Scientist: The target is the oxidative stress genes repressor from Selenomonadaceae.

Its sequence is: MLDNKKVTELLRKKGFKVTPQRLAIYNALCNTKAHPNAEMIFNKLQPYYPTMSLATIYKTVDILHEIGLINILNVGEDSFRYDANTSSHAHICCTECGRVDDIMIDFAKCVEEIASQSSYDVHRHQFYFYGTCAECKAKLNSKAKVS

The starting minibinder is: SNLSPAERAERARRLRRPQRVIDAIEVAAYKVIFRIDRILRRAGGRLSPEAIAQLERHKERLRQEPAAYEEVWNDTLAVIAQ

Co-folded model of the target and the binder:
Amino acid sequence: MLDNKKVTELLRKKGFKVTPQRLAIYNALCNTKAHPNAEMIFNKLQPYYPTMSLATIYKTVDILHEIGLINILNVGEDSFRYDANTSSHAHICCTECGRVDDIMIDFAKCVEEIASQSSYDVHRHQFYFYGTCAECKAKLNSKAKVS
Amino acid sequence: SNLSPAERAERARRLRRPQRVIDAIEVAAYKVIFRIDRILRRAGGRLSPEAIAQLERHKERLRQEPAAYEEVWNDTLAVIAQ
Repeated sequence: MLDNKKVTELLRKKGFKVTPQRLAIYNALCNTKAHPNAEMIFNKLQPYYPTMSLATIYKTVDILHEIGLINILNVGEDSFRYDANTSSHAHICCTECGRVDDIMIDFAKCVEEIASQSSYDVHRHQFYFYGTCAECKAKLNSKAKVS
Repeated sequence: SNLSPAERAERARRLRRPQRVIDAIEVAAYKVIFRIDRILRRAGGRLSPEAIAQLERHKERLRQEPAAYEEVWNDTLAVIAQ
């Protein structure tokens, strides 16, 4: 993740205008682990930037993705999710509430074993996991004890 | 929903303004851009260099000409069917 000076330099080097809204969108992605979609970013920033449109969010995310500052996640939803952590890591989605969390386990040995067993030259990988988060488990357990 | 019927009606009127139409077209175009990017990520190894280059041009066309998003999506489907 880059500070405002480095983000400004990179945007200009790649030929993009630097605006307060674009920096705010990137900083919102850097300051969350919620893996928001465009509407979640819009709702968070709307009070501070009341004239900013949803289209501005989509355009900015496209720019940030093109220059390598964010990843776009496809976790099986109608909308895309965004992640400013571009390091290699996995994601886990709660099938009850839709939250997306990071899994920071090193999968290098697992990938090496897959390459060995398959005899493939593995060029890329992306791990998605699906389950029930602790908060949703607690709610389900509470409902079961009450009934 | 959190919106009352009056609040929903007012939101709908705002969305029908000319700027709201332009914004909605841009959102639709960027959704197509992200679909094309997903295709390139998942199936790029099965596509010819010419097809890959054509899909990259489709994304750039939509950045410049968002109103073409339906035509470009249909053209994209035709490219990947080959």

Colleague: Nothing here has been assayed; the structures and all effects on binding are a model's predictions.

Scientist: What does Y30R/R35K do in the binder's first helix?

Colleague: It is predicted to be severely damaging. Binder Y30 lies against target Y58, K59 and D62, while binder R35 only grazes target F80. The candidate cannot be placed reliably, so its contacts are unknown. Losing the aromatic ring seems the likelier cause, though the substitutions are not separated.

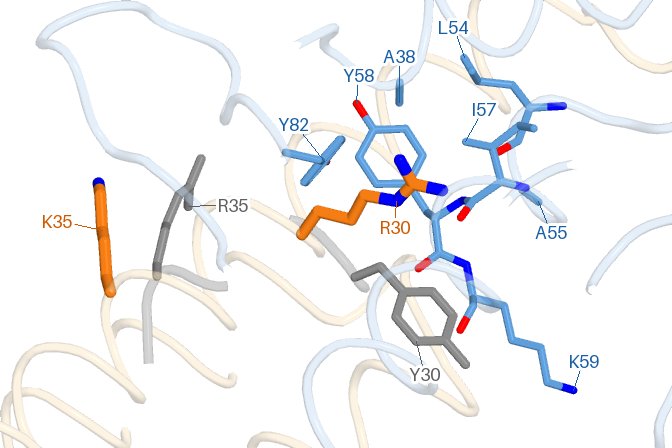
Y30R/R35K overlaid on the parent's pose, with old side chains gray, new ones orange, and target residues including Y58, K59 and Y82 blue. The close-ups each come from a single predicted structure, whose polar contacts are dashed; the text follows the consensus of the predictions, so the two can differ.

Scientist: What about R41W/A43Q, near the end of that helix?

Colleague: This pair is predicted to be advantageous, and it becomes the parent sequence for further substitutions. Binder R41 hardly reaches target I72, R124 and Q126, whereas tryptophan settles against target R124, H125 and Q126. Its broad ring probably covers that loop better. Binder position 43 has no lasting contact either way, which points to W41 without proving it.

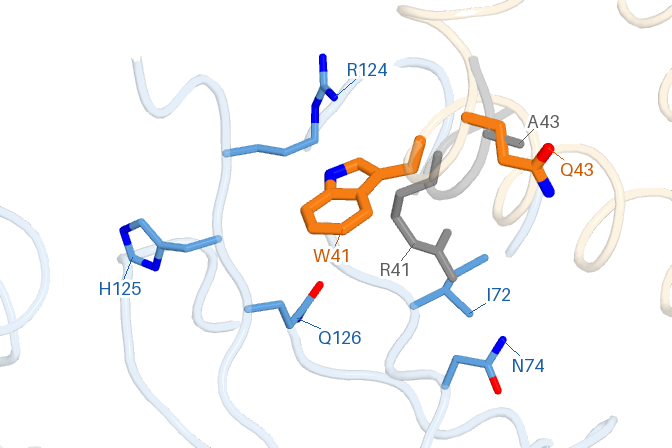
R41W/A43Q with target I72, N74, R124, H125 and Q126.

Scientist: How does V27M/Y30R/W41R compare with that parent?

Colleague: The prediction is that it is very damaging, with no dependable bound arrangement. In the parent, binder V27 fits against target L54, A55 and Y58. The candidate lengthens that compact side chain and swaps two packing rings for flexible, charged arginines, so any of the changes could be responsible.

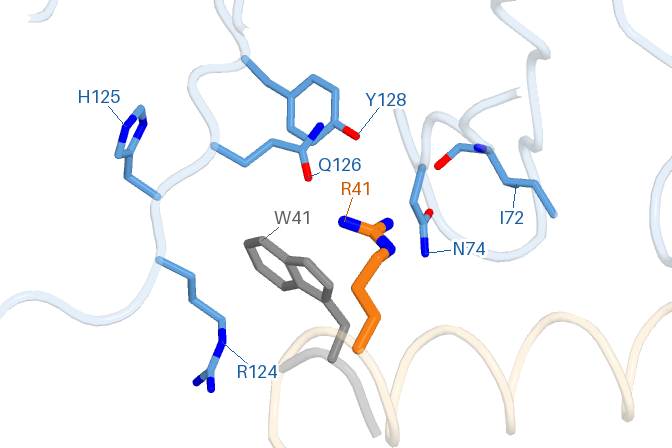
W41R superimposed on the parent's pose, with target R124, H125, Q126 and Y128.

Scientist: And V27Y/R38H?

Colleague: That is predicted to be strongly damaging, and its placement is uncertain. Binder R38 rests on target N74 and hydrogen bonds to it in the parent. Histidine is shorter and usually neutral, so it may not reproduce this, while tyrosine may be too bulky for the space binder V27 occupies.

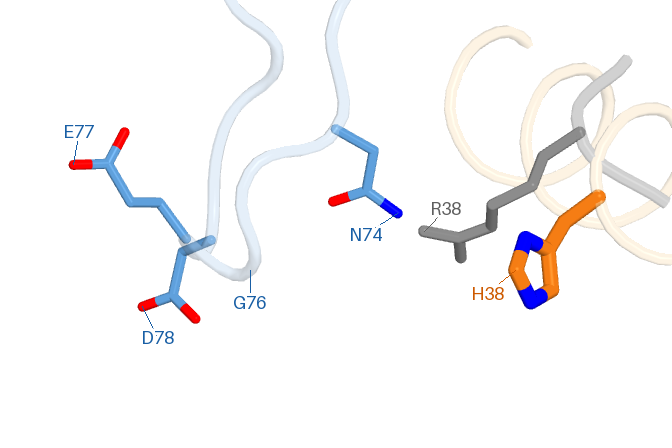
R38H with target N74, G76, E77 and D78.

Scientist: What happens with K31I/R35K/D37Q?

Colleague: It is expected to be highly damaging. Binder I31 still meets target Y58. Binder Q37 stays against target H65 and removes a negative charge near target D62 and E66, which ought to help. However, binder R35's salt bridge to target D78 gives way to a faint touch on target F80. Binder R38 gains packing on that F80, but binder E26 leaves target A55 and binder W41 leaves target H125. These losses may outweigh the electrostatic relief.

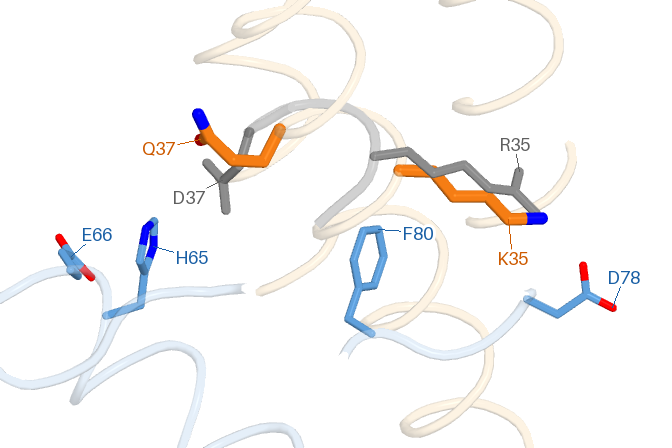
D37Q/R35K with target H65, E66, D78 and F80.

Scientist: How does Y30D/W41A/R42N fare?

Colleague: It is predicted to be severely damaging, leaving no trustworthy complex. Binder R42 only skims target N74 and R124, so I suspect the two lost rings matter more. Alanine offers little surface to the target loop, and binder D30 would bring a like charge toward target D62.

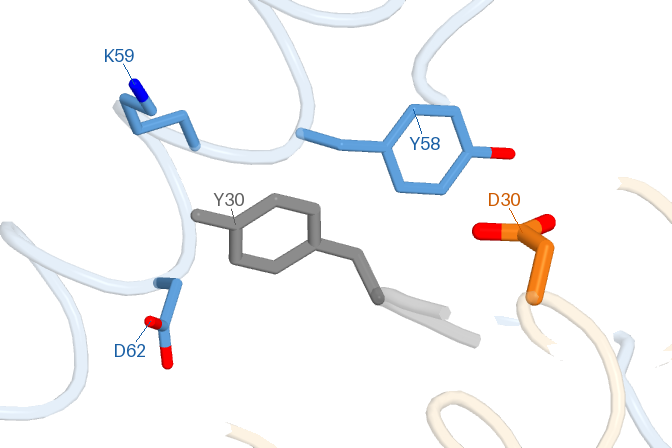
Y30D laid over the parent's pose, with target Y58, K59 and D62.

Scientist: What comes of P18D/R38V?

Colleague: The candidate is predicted to be advantageous and becomes the parent sequence. Binder V38 keeps the packing on target N74 but loses the hydrogen bond, and binder position 18 has no stable contact before or after. Meanwhile binder E26 trades packing on target A55 for a salt bridge to target K59. That may contribute, but the contacts at the substituted positions do not explain the gain.

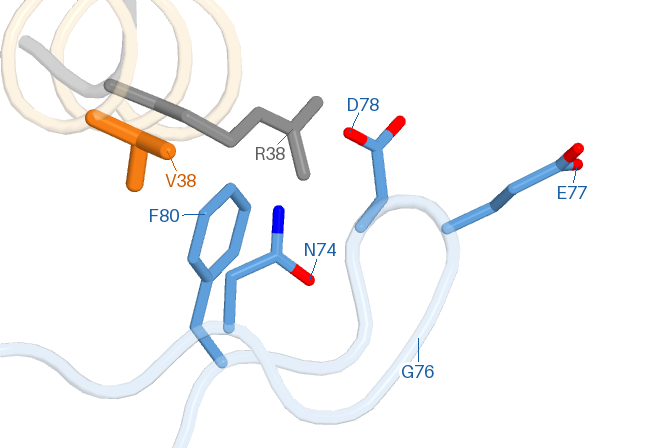
R38V with target N74, G76, D78 and F80.

Scientist: And D37K/V38R/Q43A?

Colleague: These are predicted to be advantageous together, and all are carried into the parent sequence. Binder D37 lies on target H65, close to the similarly charged D62 and E66 of that target helix. Lysine forms salt bridges to both acids, hydrogen bonds to H65 and packs against target D62, H65 and I72. The restored binder R38 keeps target N74, adding packing on target F80 and a hydrogen bond to the target G76 backbone. Binder A43 just brushes target R124. Turning repulsion into attraction is a plausible explanation, although D37K is not isolated.

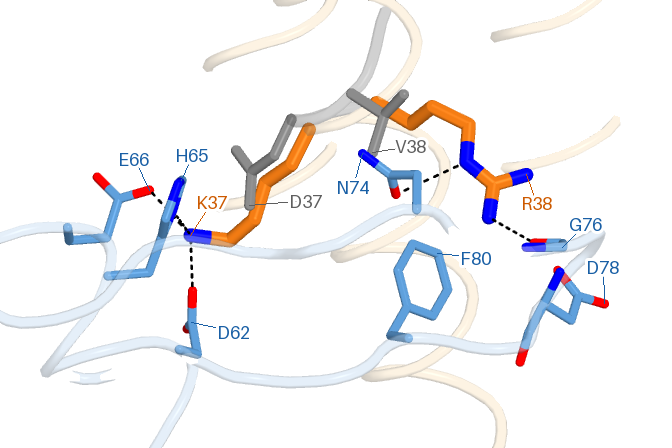
D37K/V38R with target D62, H65, E66, N74, G76 and F80.

Scientist: What does K37S/W41R do to this parent?

Colleague: It is predicted to be very damaging. The short, neutral binder S37 scarcely reaches target H65 and E66, and the lysine's salt bridges vanish. Binder R41 retains a backbone hydrogen bond to target R124 but none of the ring's packing. Binder R38 also loses target F80. New packing between binder D23 and target A55 apparently cannot compensate.

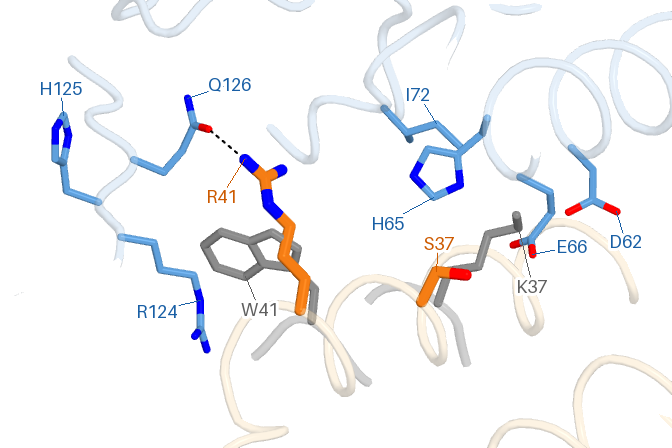
K37S/W41R with target D62, H65, E66, R124, H125 and Q126.

Scientist: How about E26R/V27F/K37G?

Colleague: The model rates it severely damaging and finds no convincing placement. Binder E26 pairs with target K59 in the parent, which arginine cannot do. Phenylalanine may crowd binder V27's site, while glycine removes binder K37's salt bridges and tends to destabilize a helix.

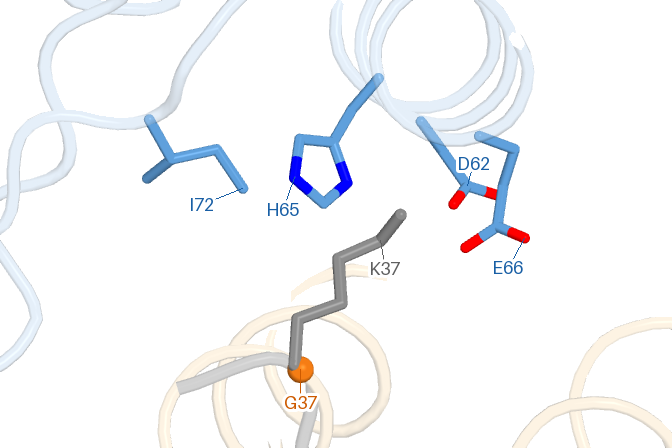
K37G overlaid on the parent's pose, with target D62, H65, E66 and I72.

Scientist: What is the outcome for Y30D/I33Y?

Colleague: It is predicted to be highly damaging, with no reliable structure to inspect. Binder I33 only grazes target D62, and the effect of enlarging it is unclear. Aspartate at binder position 30 again replaces a ring lying across target Y58, K59 and D62 with a small acid, probably costing packing and adding repulsion.

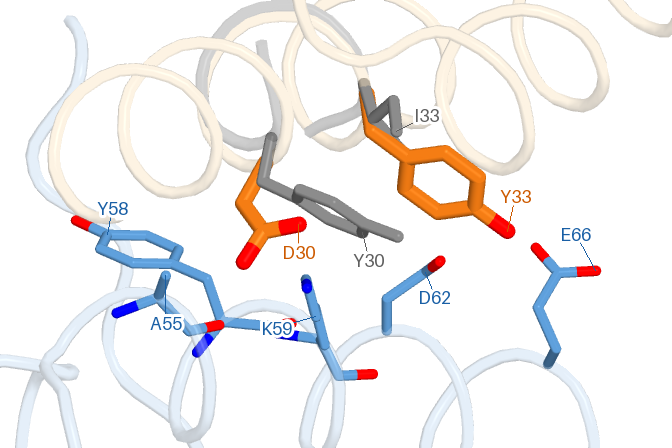
Y30D/I33Y superimposed on the parent's pose, with target Y58, K59, D62 and E66.

Scientist: And V27Y/R38E?

Colleague: Strongly damaging, according to the prediction. Binder Y27 keeps target Y58 but loses target L54 and A55, and binder K31 comes away from Y58. Binder E38 packs against and hydrogen bonds to target N74, yet lacks arginine's contacts with target F80 and G76. An acid may also suit that target loop poorly, since it carries E77 and D78.

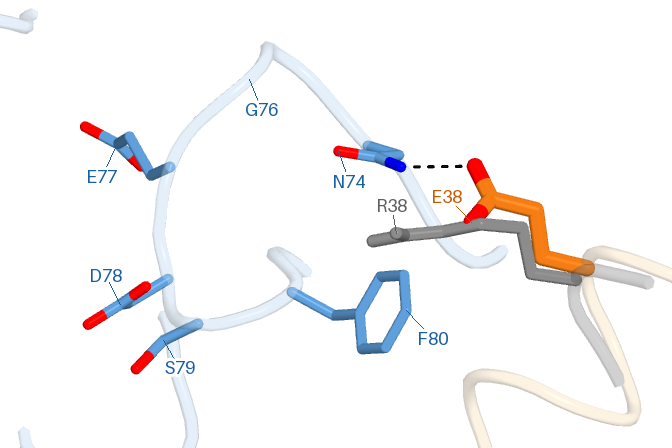
R38E with target N74, G76, E77, D78 and F80.

Scientist: What if the pair is D23T/V27Y?

Colleague: That too is predicted to be very damaging. Binder position 23 only skims target S53 and A55 with either side chain. Binder Y27 touches target L54 and Y58 but loses A55. Farther along, binder W41 and R42 lose their backbone hydrogen bonds to target R124, although binder R63 gains packing on target E66. The large ring may be nudging the whole helix out of position.

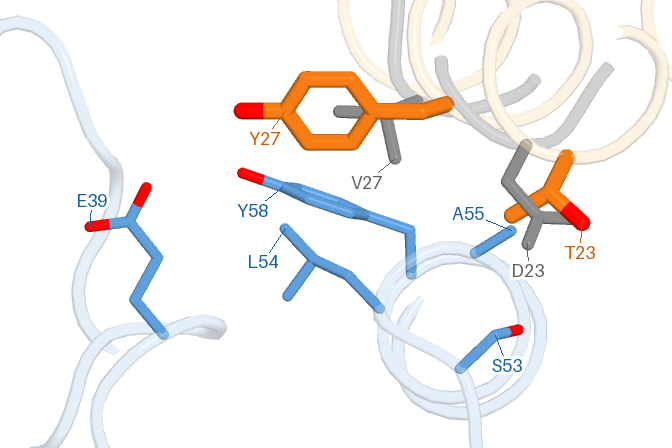
D23T/V27Y with target S53, L54, A55 and Y58.

Scientist: Where does K37T/W41R/R42E land?

Colleague: It is expected to be severely damaging. Binder T37 has no salt bridges and hardly meets target H65. Binder R41 gains a hydrogen bond to the target I72 backbone but gives up tryptophan's packing, and binder R38 loses target F80. Binder positions 41 and 42 both keep their backbone hydrogen bonds to target R124, suggesting those bonds cannot stand in for the side chain contacts.

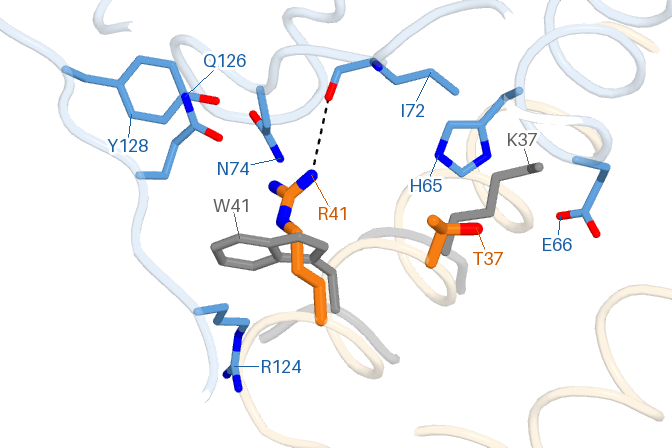
K37T/W41R with target H65, E66, I72, R124 and Q126.

Scientist: How does E26G/R38V turn out?

Colleague: It is predicted to be strongly damaging, and the binder's position becomes uncertain. Glycine removes the salt bridge to target K59 and may loosen the helix. Valine probably cannot match arginine's reach to target G76 and F80. Still, R38V belongs to an earlier favorable candidate, so either glycine or the changed context may make the difference.

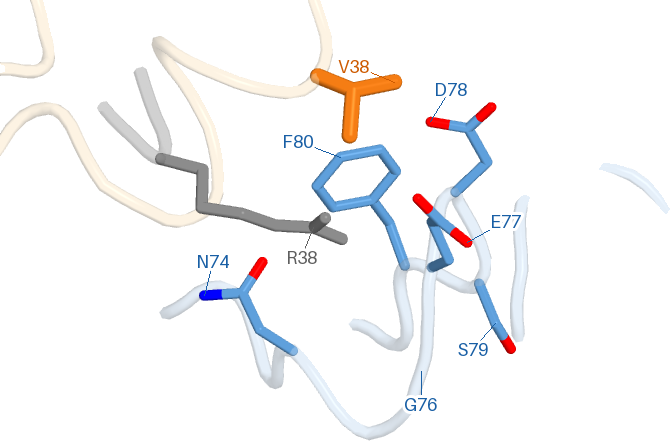
R38V laid over the parent's pose, with target N74, G76, D78 and F80.

Scientist: What about Y30F/F34V?

Colleague: The pair is predicted to be highly damaging. Binder F30 preserves tyrosine's contacts with target Y58, K59 and D62. Binder F34, however, spans Y58, V61 and D62 on the target helix and I72, F80 and Y82 on the target strands, and valine reaches only I72 and F80. Binder R42 also loses its backbone hydrogen bond to target R124. Underfilling this largely hydrophobic site is the likeliest cause.

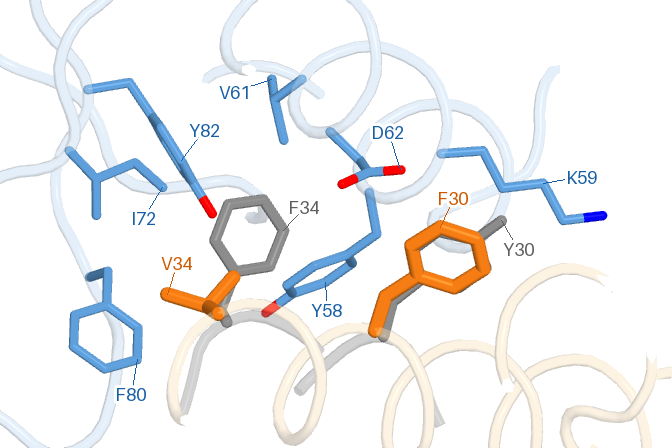
Y30F/F34V with target Y58, V61, D62, I72, F80 and Y82.

Scientist: And Y30R/W41R?

Colleague: The computed effect is severely damaging, with no credible docking. Binder Y30 covers part of the target helix and binder W41 covers the target R124 loop. Arginine is long, but it seems a poor replacement for these broad aromatic faces, even with binder K37 present.

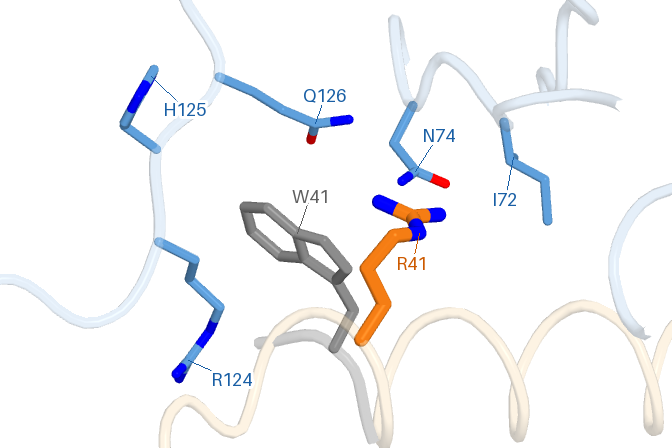
W41R overlaid on the parent's pose, with target I72, R124, H125 and Q126.

Scientist: What does K37A/W41E/E70A give?

Colleague: It is predicted to be very damaging. Binder A37 loses the salt bridges and merely brushes target H65. Binder E41 hydrogen bonds to that histidine and keeps its backbone bond to target R124, but the ring's packing disappears. Binder R38 loses target F80, and binder R42 its bond to target R124. Binder position 70, in the third helix, makes no persistent contact either way, so the other substitutions probably dominate.

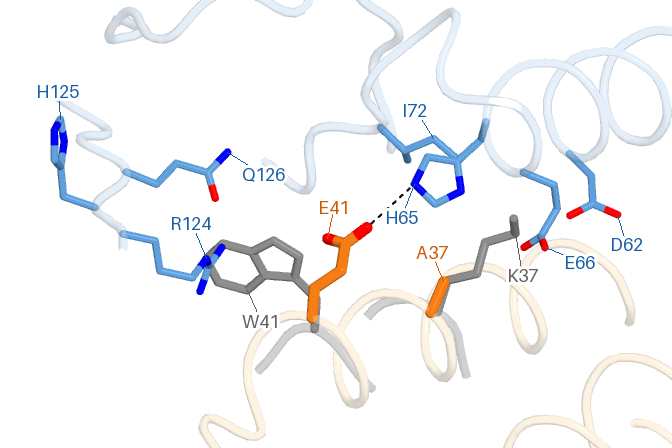
K37A/W41E with target D62, H65, E66, R124, H125 and Q126.

Scientist: How does E26R/G44R compare?

Colleague: It is predicted to be tolerated, with essentially no change, and the parent sequence stays. Binder R26 loses the salt bridge to target K59 and leans on target A55 instead. Binder position 44 only grazes target R124 as either residue. That salt bridge therefore looks dispensable, at least in this combination.

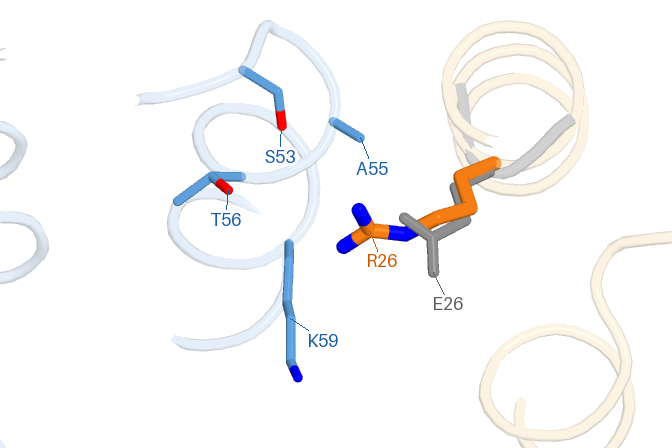
E26R with target S53, A55, T56 and K59.

Scientist: Which design is best overall?

Colleague: The one produced by D37K/V38R/Q43A. After the reversions, it differs from the start by P18D/D37K/R41W. It is predicted to be far better than the starting binder, with a confidently modelled interface.

Its sequence is: SNLSPAERAERARRLRRDQRVIDAIEVAAYKVIFRIKRILWRAGGRLSPEAIAQLERHKERLRQEPAAYEEVWNDTLAVIAQ

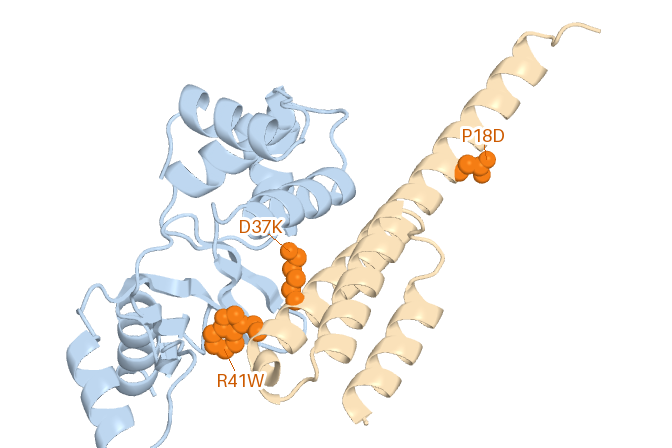
The whole final complex, with the target pale blue, the binder pale orange, and side chains that differ from the start as orange spheres.

Scientist: So what does this target want from a binder?

Colleague: The predictions favor a helix combining aromatic packing with well-placed positive charges. On the binder, they favor compact V27 against target L54, A55 and Y58, a ring at position 30 across the target helix, F34 between that helix and the strands, and W41 on the target loop from R124 to Q126.

For the acidic target D62 and E66, they favor a long, positive side chain like binder K37. The binder's second helix supports it, with R63 pairing with both acids and the binder's own K59 with E66. Binder K31 meets target Y58, binder R35 pairs with target D78, and binder R38 reaches target N74, G76 and F80, though valine serves there in one context. Binder positions 26, 43 and 44 appear more permissive.

The predictions disfavor bulky residues at binder position 27, charged replacements for the rings at 30 and 41, a small residue at 34, and short or acidic ones at 37. Because every candidate combines substitutions, these preferences for individual positions remain inferences.